# Holding a greasy helix with an acidic edge: an antibody Fv against an ArsR-type domain

Q: What chemical problem does this site pose?

A: The surface is mixed. A helix offers oily side chains that want to be buried, but acidic residues sit among and beside them, and a nearby stretch offers small polar groups and exposed backbone. A binder has to cover the grease without stranding the charges.

The target is the HTH arsR-type domain-containing protein from Bacteria; proteins of this family typically regulate transcription by binding DNA. The binder is an antibody Fv, made of VH and VL. Structures and outcomes alike are computed here, never measured, so whether any design really binds is unknown.

Target sequence: MGESSIFKVLSDPQRRDILVMLREGRMSAGEIAEKLGVSPPALSYHLRLLKGAELVTEYKEKNFVYYELNTSVLQELILWVEQFGGRKA

Starting design: VH: QVQLVQSGAEVQKPGASVKVSCKASGYTFTVILINWVRQATGQGLEWMGWMILNSGKTGYAQKFQGRVTLTRNTSISTAYMELTSLRSEDTAVYYCATFRHRVFTSGSYENYWGQGTLVTVSS VL: DIQLTQSPSSLSASVGDSVTITCRASQGNIKETAWYQQRPGKVPEVLIYAASKLQSGVPSRFSGSGSGTDFTLTISSLQPEDVATYYCQKMYLFITTFGQGTRLEIK

Co-folded model of the target and the binder:
């Protein structure tokens, strides 16, 4: 997944909200939809984009589909930002 | 290409402190993420903390909170690990290392280890 | 904090055998794992990252699988040079933890 693809996915505030929600742990699609206040089809679209950018990992457990942060991708995003700060001139 | 070179072996008495250096070279980017890991003889790997060399941001393993301080000198690309109030149980080889999945670029896994620094704590 | 329980703690097998080492996390929210080989007197070297991806230069007889709380390293067709201690690792946004290790010996 290229950098431009990740930043395009992150441009949407609802997708950013989903990522922040997941900071504490996994959530089912239903839990996310309820908290975000969106329809299941609208959420499904967002999750597809987030998964395609590898910002989240999808997995099935029993009768539910869960989503978790992919913290390797977030770590690299943070480090990418660090390239512009903290440097001596 | 990338190398992590550490300072030499240390012998210390209980209650003293030790400071181990780790010089990073061969990086093409300005952001360097350094981890510290120790290993007592015949024992497993024990993570101590991380530092972003550029900004000086750090995080510490709970076990070492309060005894470990990570610092750096960016002009010479060097990270330092200081461990205070040494006990005999702190006798170990101390490594600096990288654990980094380059998902934005090559997709490769960056894993480099310093050669290790033996710290012996004996009365 | 996240703890990793690695099993078995030691393992003895014959050349040609297939062996499996298991790592279990104390919490189910860790997604990034790696497996390391440490030969006697050497620094650790990564074999597998991101649960199942093989590091460049590592023989294909090494493989990894798993997700959530349970992850495995499998060595098929064991070779004499595989004598080492193996460690699992989990990461969560800069925080790292290692399993206690599995010492592999060849009969």
């Amino acid at each position: 997944m290229g950098e431009s693809s990740i930043f395009k996915v992150l441009s949407d505030p609802q997708r950013r909200d989903i990522l922040v929600m997941l900071r504490e742990g996994r959530m089912s699609a239903g839990e996310i939809a309820e908290k975000l206040g969106v329809s299941p089809p609208a959420l499904s679209y967002h999750l597809r984009l987030l998964k395609g950018a590898e910002l989240v990992t999808e997995y099935k457990e029993k009768n539910f589909v869960y989503y978790e942060l992919n913290t390797s991708v977030l770590q690299e995003l943070i480090l990418w930002v660090e390239q512009f700060g903290g440097r001596k001139a | 290409q990338v190398q992590l070179v550490q300072s030499g072996a240390e012998v210390q008495k209980p209650g003293a402190s030790v400071k181990v250096s780790c010089k990073a070279s061969g990086y093409t980017f300005t952001v360097i993420l350094i981890n510290w890991v120790r290993q007592a003889t015949g024992q497993g790997l024990e993570w101590m903390g991380w530092m972003i060399l550029n900004s000086g941001k750090t995080g510490y393993a709970q076990k070492f909170q309060g005894r470990v301080t990570l610092t750096r000198n960016t002009s010479i690309s060097t990270a330092y690990m200081e461990l205070t109030s040494l006990r005999s149980e702190d006798t170990a080889v101390y490594y600096c290392a990288t654990f980094r999945h380059r998902v934005f670029t090559s997709g490769s896994y960056e894993n480099y280890w310093g050669q290790g620094t033996l710290v012996t704590v004996s009365s | 904090d996240i703890q990793l329980t690695q099993s078995p703690s030691s393992l003895s097998a014959s050349v040609g055998d297939s062996v499996t080492i298991t790592c279990r996390a104390s919490q189910g929210n860790i997604k990034e794992t790696a497996w390391y080989q440490q030969r006697p007197g050497k620094v650790p070297e990564v074999l597998i990252y991101a649960a199942s991806k093989l590091q460049s230069g590592v023989p294909s007889r090494f493989s990894g699988s798993g997700s959530g709380t349970d992850f495995t390293l499998t060595i098929s067709s064991l070779q004499p040079e595989d004598v080492a201690t193996y460690y699992c690792q989990k990461m969560y946004l800069f925080i790292t933890t290692f399993g206690q290790g599995t010492r592999l010996e060849i009969k």

Numbering runs sequentially along each chain shown. Residues not labelled VH or VL belong to the target. The oily helix face includes Leu74, Ile78, Leu79 and Trp80, with Glu76 and Glu82 as its acids; Thr71 and Ser72 form the polar stretch. Each mutant below is compared with the best design so far.

## VH CDR-H2 beside Glu82

Q: VH Ser55 in CDR-H2 hydrogen-bonds to Glu82, while VH Phe99 in CDR-H3 only grazes Gln75. What happens with VH Ser55→Trp and VH Phe99→Val together?

A: The mutant scores below the starting design, which stays the best design so far. Trp55 lies against Glu82 and Gly85 without the hydrogen bond, Val99 has no lasting contact, and VH Lys57 loses its packing against Glu82. A likely reason is that a bulky aromatic ring is a poor trade for a small hydroxyl beside an acid, though the two replacements can't be separated.

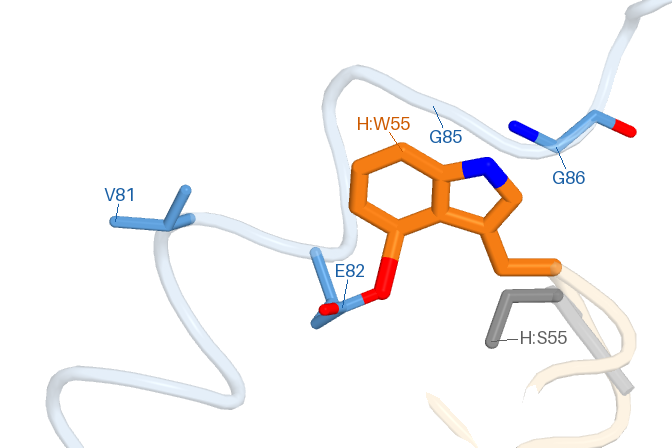
Close-up of VH Ser55→Trp, with the old side chain gray, the new one orange, and target residues Val81, Glu82, Gly85 and Gly86 blue. In every panel, a dashed line is a polar contact in that particular model; the discussion ignores those that don't recur across predictions.

Q: VH Asn54 lightly touches Gly85, Gly86 and Arg87, next to the VH Ser55 hydrogen bond to Glu82. What do VH Asn54→Tyr and VH Ser55→His do as a pair?

A: Predicted binding is greatly reduced, and the starting design is kept. The model settles on no reliable placement for this mutant, so there are no new contacts to read. Two larger rings side by side may crowd this edge, but the prediction can't say which one matters more.

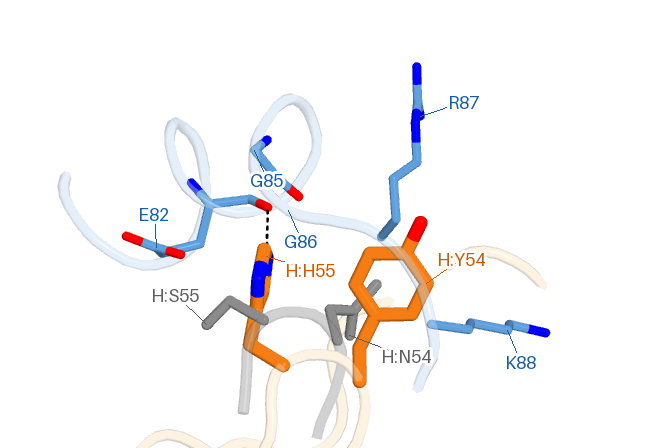
Close-up of VH Ser55→His and VH Asn54→Tyr, with target residues Glu82, Gly85, Gly86, Arg87 and Lys88.

Q: VH Lys57 packs against Glu82 and forms a salt bridge with it. Across the interface, VL Leu93 in CDR-L3 nestles among Thr71, Leu74 and Gln75, and its backbone hydrogen-bonds to Thr71. How does a mutant with VH Lys57→Arg and VL Leu93→Ile fare?

A: Predicted binding is essentially unchanged, so the starting design remains the reference. Arg57 keeps the salt bridge, as its positive charge would suggest, but not the packing. Ile93 keeps only its contact with Thr71. The contacts don't explain why that loss goes unpunished.

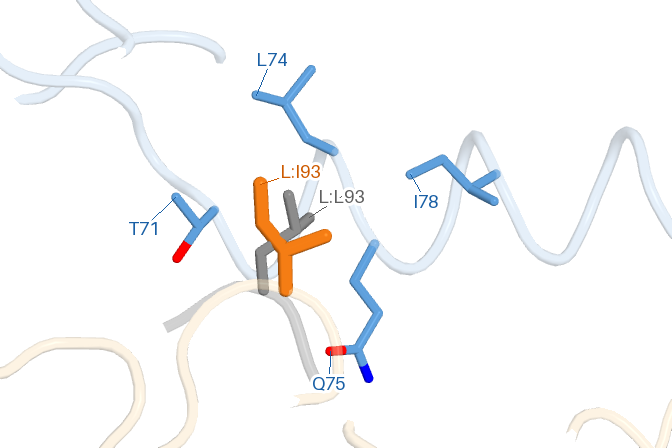
Close-up of VL Leu93→Ile, with target residues Thr71, Leu74, Gln75 and Ile78.

## The VL loops around Thr71 and Ser72

Q: VL Phe94 sits beside VL Leu93, covering Gln75, Ile78 and Leu79, and its backbone hydrogen-bonds to Gln75. Leu93 has the contacts just described. What if they become VL Leu93→Asn and VL Phe94→Ser?

A: This pair is predicted to diminish binding severely, and it is not carried forward. No dependable pose emerges, so the new contacts are unknown. Small or polar side chains probably can't replace the oily cover over Leu74, Ile78 and Leu79; how the damage divides between the two is unresolved.

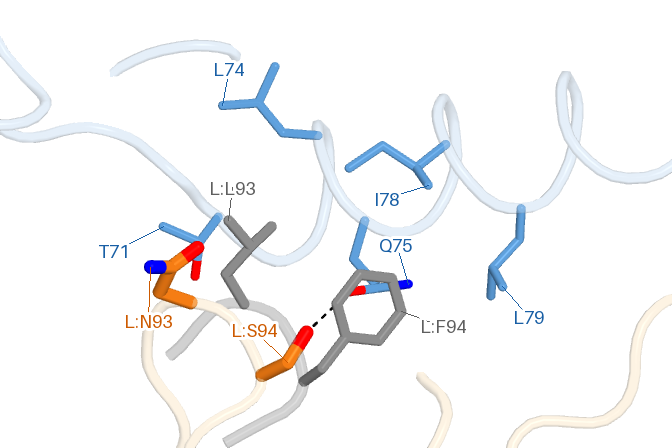
Close-up of VL Leu93→Asn and VL Phe94→Ser, with target residues Thr71, Leu74, Gln75, Ile78 and Leu79.

Q: VL Met91 in CDR-L3 just grazes Thr71, and VH Ser106 in CDR-H3 has no lasting contact with the target. What follows from VL Met91→His and VH Ser106→Lys?

A: The mutant is expected to be a stronger binder, and it becomes the best design so far. His91 now hydrogen-bonds to Ser72, while Lys106 still makes no lasting contact. The polar ring may suit this polar stretch better than Met's oily chain, but the replacements came together, so the credit stays open.

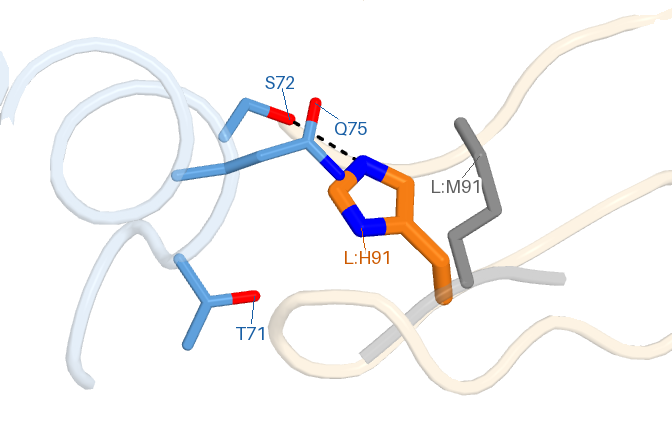
Close-up of VL Met91→His, with target residues Thr71, Ser72 and Gln75.

Q: VL Tyr92 packs against Thr71, and its side chain hydrogen-bonds to the backbone of Arg23. VH Ser55 still holds its hydrogen bond to Glu82. What is the effect of VL Tyr92→His with VH Ser55→Leu?

A: Computed binding goes down, and the design with VL His91 and VH Lys106 is retained. Leu55 rests on Glu82, Gly85 and Gly86, and His92 hardly meets Thr71. VL His91 also loses its bond to Ser72, although VL Phe94 gains a backbone hydrogen bond to Gln75. Each replacement gives up a hydrogen bond, which may be the cost, but neither can be blamed alone.

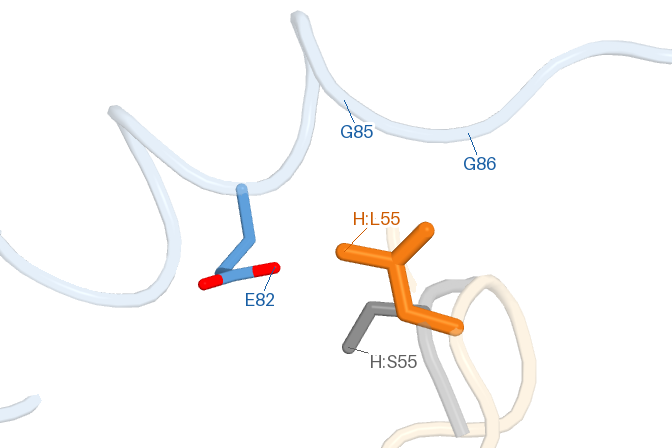
Close-up of VH Ser55→Leu, with target residues Glu82, Gly85 and Gly86.

Q: VL Gly28 in CDR-L1 lies near Glu68 with only slight contact. Could VL Gly28→Lys, alone, make use of that acid?

A: The mutant is expected to be a weaker binder, and the best design so far stays as it was. Lys28 finds no lasting contact, not even with Glu68. Nearby, VL Asn29 loses its hydrogen bond to the backbone of Leu69, and VL Glu32 trades its bonds to Thr71 for one to Ser72. Putting a long side chain where glycine had none may disturb the loop.

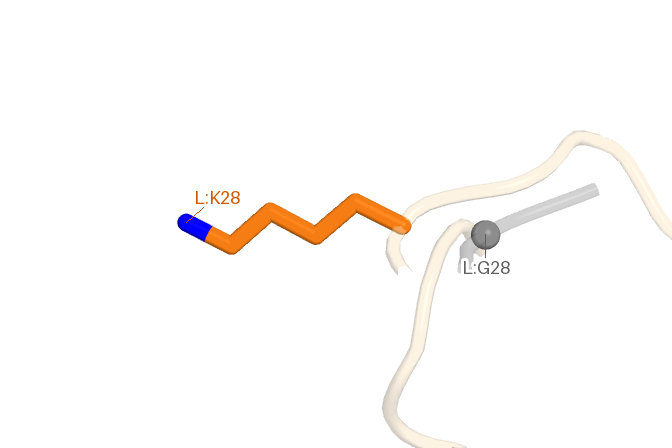
Close-up of VL Gly28→Lys, with the old binder laid onto the new pose and no target residue close enough to be drawn.

## VH CDR-H3 and its VL neighbours

Q: VH Arg100 in CDR-H3 packs against Glu76 and Leu79 and forms a salt bridge with Glu76. What does VH Arg100→Val do on its own?

A: The single replacement is predicted to boost binding, and this mutant becomes the best design so far. Val100 keeps Leu79 but gives up the salt bridge. Elsewhere, VH Arg102 now packs against Glu76 and VH Val103 against Glu54. A compact oily side chain probably suits Leu79 well enough to outweigh the lost charge pair.

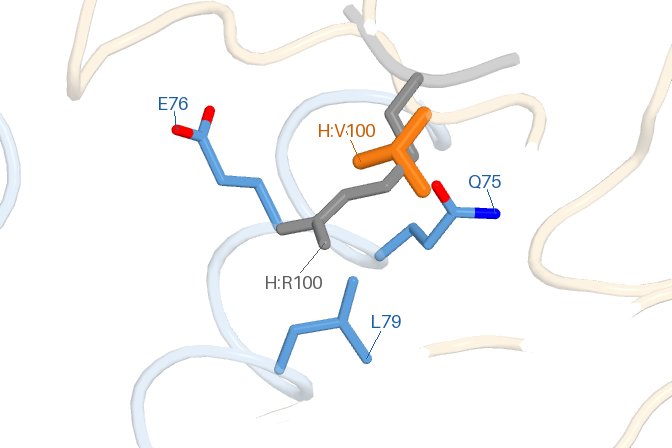
Close-up of VH Arg100→Val, with target residues Gln75, Glu76 and Leu79.

Q: VH Val103 packs against Glu54 and Val73, and its backbone hydrogen-bonds to Glu76. VL His91 hydrogen-bonds to Ser72. What comes of VH Val103→His plus VL His91→Gln?

A: The mutant scores below the best design so far, which is retained. His103 gains hydrogen bonds to Glu54 and Ser72 and keeps its backbone bond, yet Gln91 only skims Thr71 and Gln75. VH Thr105 also loses both hydrogen bonds to Glu76. Those losses may outweigh the new polar contacts, with the two replacements still entangled.

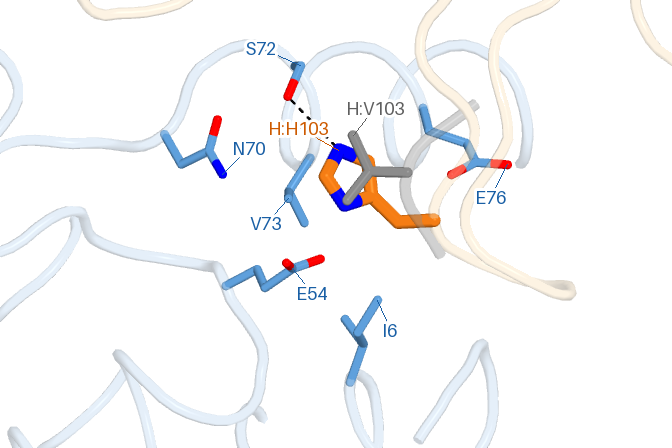
Close-up of VH Val103→His, with target residues Ile6, Glu54, Asn70, Ser72, Val73 and Glu76.

Q: In the current best design, VL Leu93 reaches Thr71, Leu74, Gln75 and Ile78, and its backbone hydrogen-bonds to Thr71 and Gln75. What does VL Leu93→Ile do when tried alone?

A: Predicted binding is reduced, and Leu93 stays. Ile93 touches only Thr71 and Leu74 and loses both backbone hydrogen bonds, though VL Phe94 gains one to Gln75. Since both side chains are oily and equal in size, the difference in branching is the likely issue.

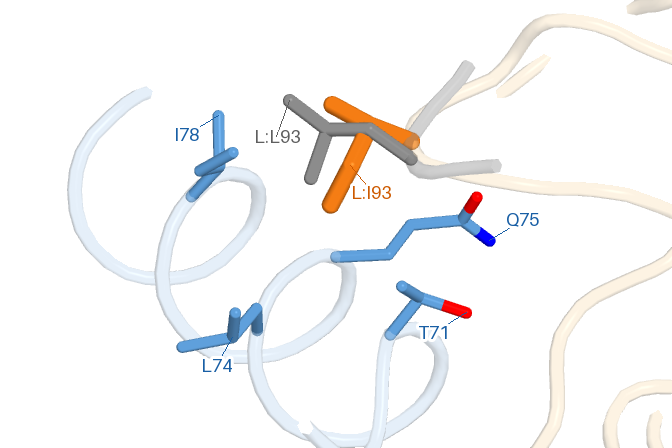
Close-up of VL Leu93→Ile, with target residues Thr71, Leu74, Gln75 and Ile78.

Q: VL Glu32 in CDR-L1 packs against Ser72 and hydrogen-bonds to it. Does VL Glu32→Asp, which shortens the side chain but keeps its charge, matter?

A: Hardly: the mutant scores level with the best design so far, which is kept. Asp32 hydrogen-bonds to both Thr71 and Ser72, through their side chains and their backbone, and packs against Thr71. The retained acidic group may explain the tolerance; the contacts don't show why extra hydrogen bonds bring no predicted gain.

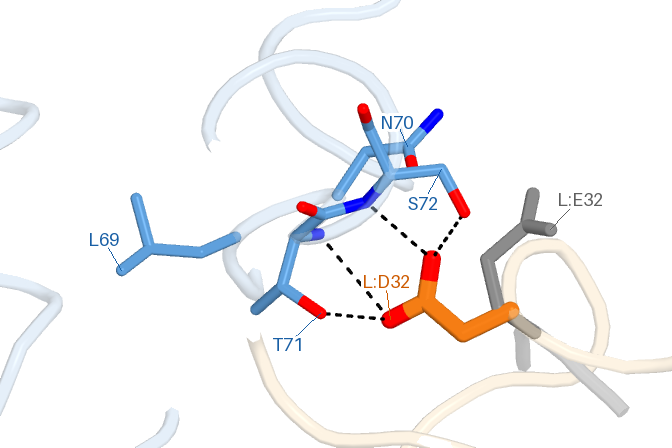
Close-up of VL Glu32→Asp, with target residues Leu69, Asn70, Thr71 and Ser72.

Q: VH Val103 has its contacts with Glu54, Val73 and Glu76, and VL Phe94 covers Gln75, Ile78 and Leu79. How does the pair VH Val103→Tyr and VL Phe94→Leu behave?

A: Computed binding goes down sharply, and neither replacement is carried forward. Tyr103 adds Ser72 and a hydrogen bond to Asn70, but Leu94 keeps only Gln75. VH Thr105 loses its hydrogen bonds to Glu76, and VL Tyr92 loses the one to Arg23. Less cover over Ile78 and Leu79 is a plausible cause, though the pair doesn't isolate it.

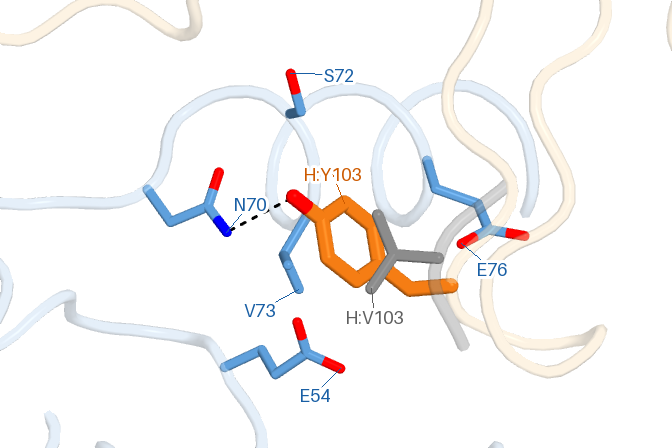
Close-up of VH Val103→Tyr, with target residues Glu54, Asn70, Ser72, Val73 and Glu76.

## VH CDR-H1 and the wider contact face

Q: VH Val31 in CDR-H1 packs against Leu79, Glu82 and Gln83, while VL Ile95 has no lasting contact. What happens with VH Val31→Met and VL Ile95→Ser?

A: Predicted binding is improved, and the mutant becomes the best design so far. Met31 covers Leu79, Trp80 and Gln83; Ser95 still has no lasting contact. VH Thr30 now hydrogen-bonds to Gln83, and VH Asn54 to the backbone of Glu82 and Gln83. Met's longer oily chain may help by reaching Trp80, but the pairing leaves that unproven.

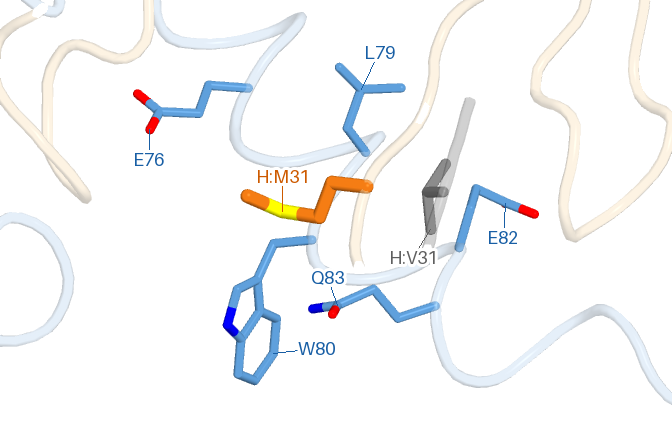
Close-up of VH Val31→Met, with target residues Glu76, Leu79, Trp80, Glu82 and Gln83.

Q: VH Ile52 in CDR-H2 packs against Leu79 and Glu82. Would the larger aromatic side chain of VH Ile52→Phe, alone, serve this spot?

A: The mutant is expected to be a much weaker binder, so Ile52 is kept. Phe52 does add Ile78 to its contacts, but VH Met31 loses Leu79 and Trp80, and VH Thr30 loses its hydrogen bond to Gln83. The bulkier ring probably pushes neighbouring CDR-H1 out of place.

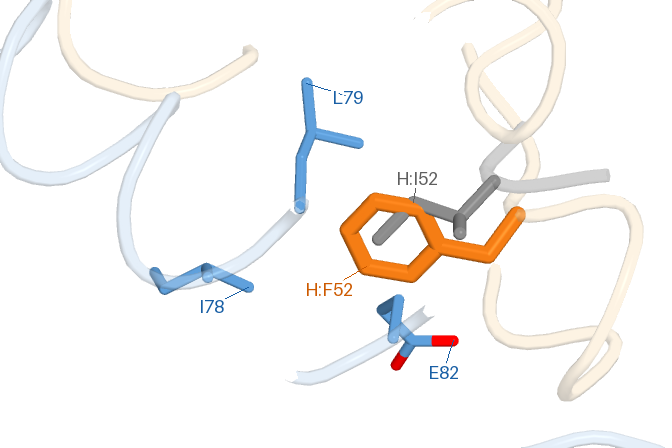
Close-up of VH Ile52→Phe, with target residues Ile78, Leu79 and Glu82.

Q: VH Ser55 both packs against Glu82 and hydrogen-bonds to it, and VL Lys53 in CDR-L2 lightly touches Glu54. What is the result of VH Ser55→Asn with VL Lys53→Arg?

A: This pair is predicted to diminish binding, and the best design so far is unchanged. Asn55 keeps the hydrogen bond but not the packing, and Arg53 gains a salt bridge with Glu54. Meanwhile VH Met31 loses Trp80, VH Leu33 loses Leu79, and VH Thr30 loses Gln83. The lost oily contacts may cost more than the new charge pair returns.

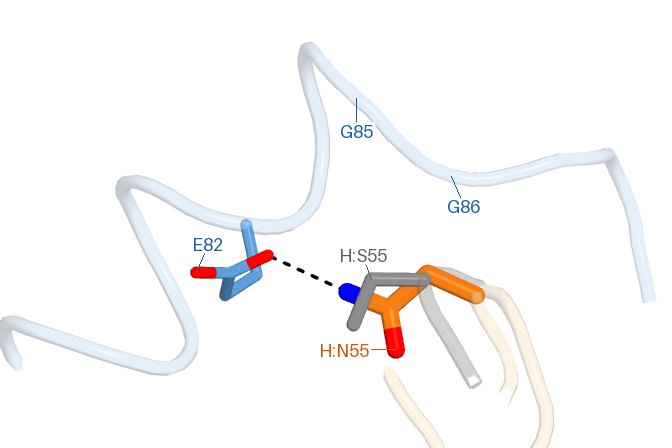
Close-up of VH Ser55→Asn, with target residues Glu82, Gly85 and Gly86.

Q: VH Val103 still packs against Glu54 and Val73, with its backbone bonded to Glu76, and VL Leu93 still reaches from Thr71 to Ile78. What do VH Val103→Phe and VL Leu93→Ile do together?

A: The mutant scores below the best design so far, which stands. Phe103 adds Ser72 and keeps its backbone bond. Ile93 keeps both backbone hydrogen bonds but packs only against Thr71. VH Thr105 again loses its hydrogen bonds to Glu76. Extra bulk at 103 may unsettle that neighbour, but Ile93 could also contribute.

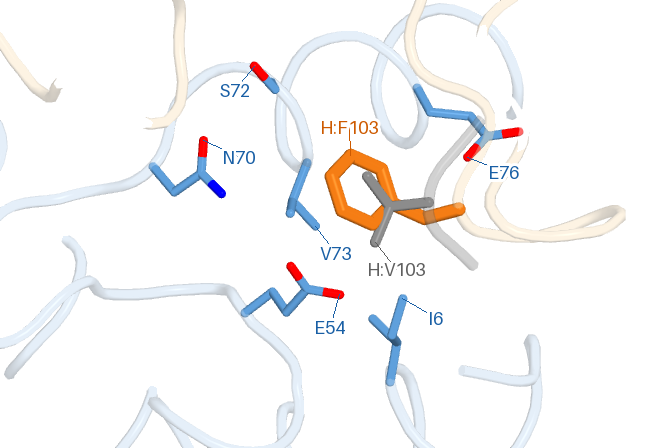
Close-up of VH Val103→Phe, with target residues Ile6, Glu54, Asn70, Ser72, Val73 and Glu76.

## What this target wants from a binder

Q: Which design comes out on top?

A: The overall best carries VH Val31→Met, VH Arg100→Val, VH Ser106→Lys, VL Met91→His and VL Ile95→Ser. It is predicted to bind far better than the starting design.

Final design: VH: QVQLVQSGAEVQKPGASVKVSCKASGYTFTMILINWVRQATGQGLEWMGWMILNSGKTGYAQKFQGRVTLTRNTSISTAYMELTSLRSEDTAVYYCATFVHRVFTKGSYENYWGQGTLVTVSS VL: DIQLTQSPSSLSASVGDSVTITCRASQGNIKETAWYQQRPGKVPEVLIYAASKLQSGVPSRFSGSGSGTDFTLTISSLQPEDVATYYCQKHYLFSTTFGQGTRLEIK

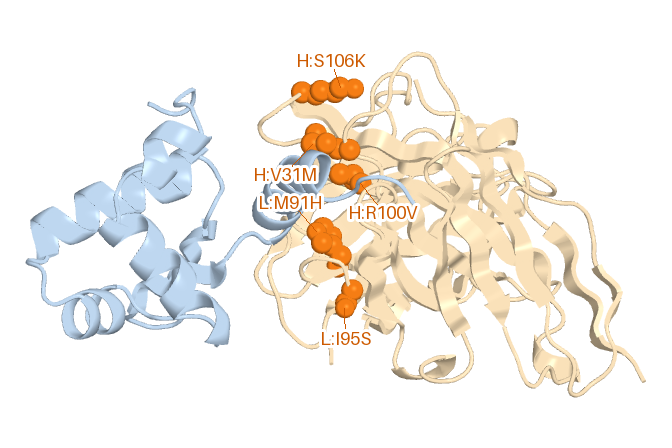
The whole final complex, with the target pale blue, the binder pale orange, and the side chains that differ from the start shown as orange spheres.

Q: Which positions carry the interface, and what does each need?

A: The predictions favor oily side chains of the right shape over the helix. VH Val100 meets Leu79, and its benefit over Arg was seen in isolation. VH Ile52 is clearly favored over Phe. VL Leu93 is favored over Ile when tested alone, although an earlier pairing showed no penalty. VL Phe94 looks important, since both pairs that replaced it fared far worse. VH Met31 appears helpful, with the doubt that it arrived alongside another replacement.

Around that core, the predictions favor polar groups matched to polar partners: VH Ser55 at Glu82, VL His91 at Ser72, and an acid at VL 32, where Glu and Asp score alike. At VH 57, Lys and Arg both keep the salt bridge with Glu82.

Q: What should be avoided?

A: Large side chains at VH 55 and VH 103 are poor bets: every mutant carrying one scored lower, though always with a second replacement present. Lys at VL 28 is disfavored on its own. More broadly, an added hydrogen bond or salt bridge is no guarantee of a predicted gain, especially when neighbouring contacts are lost.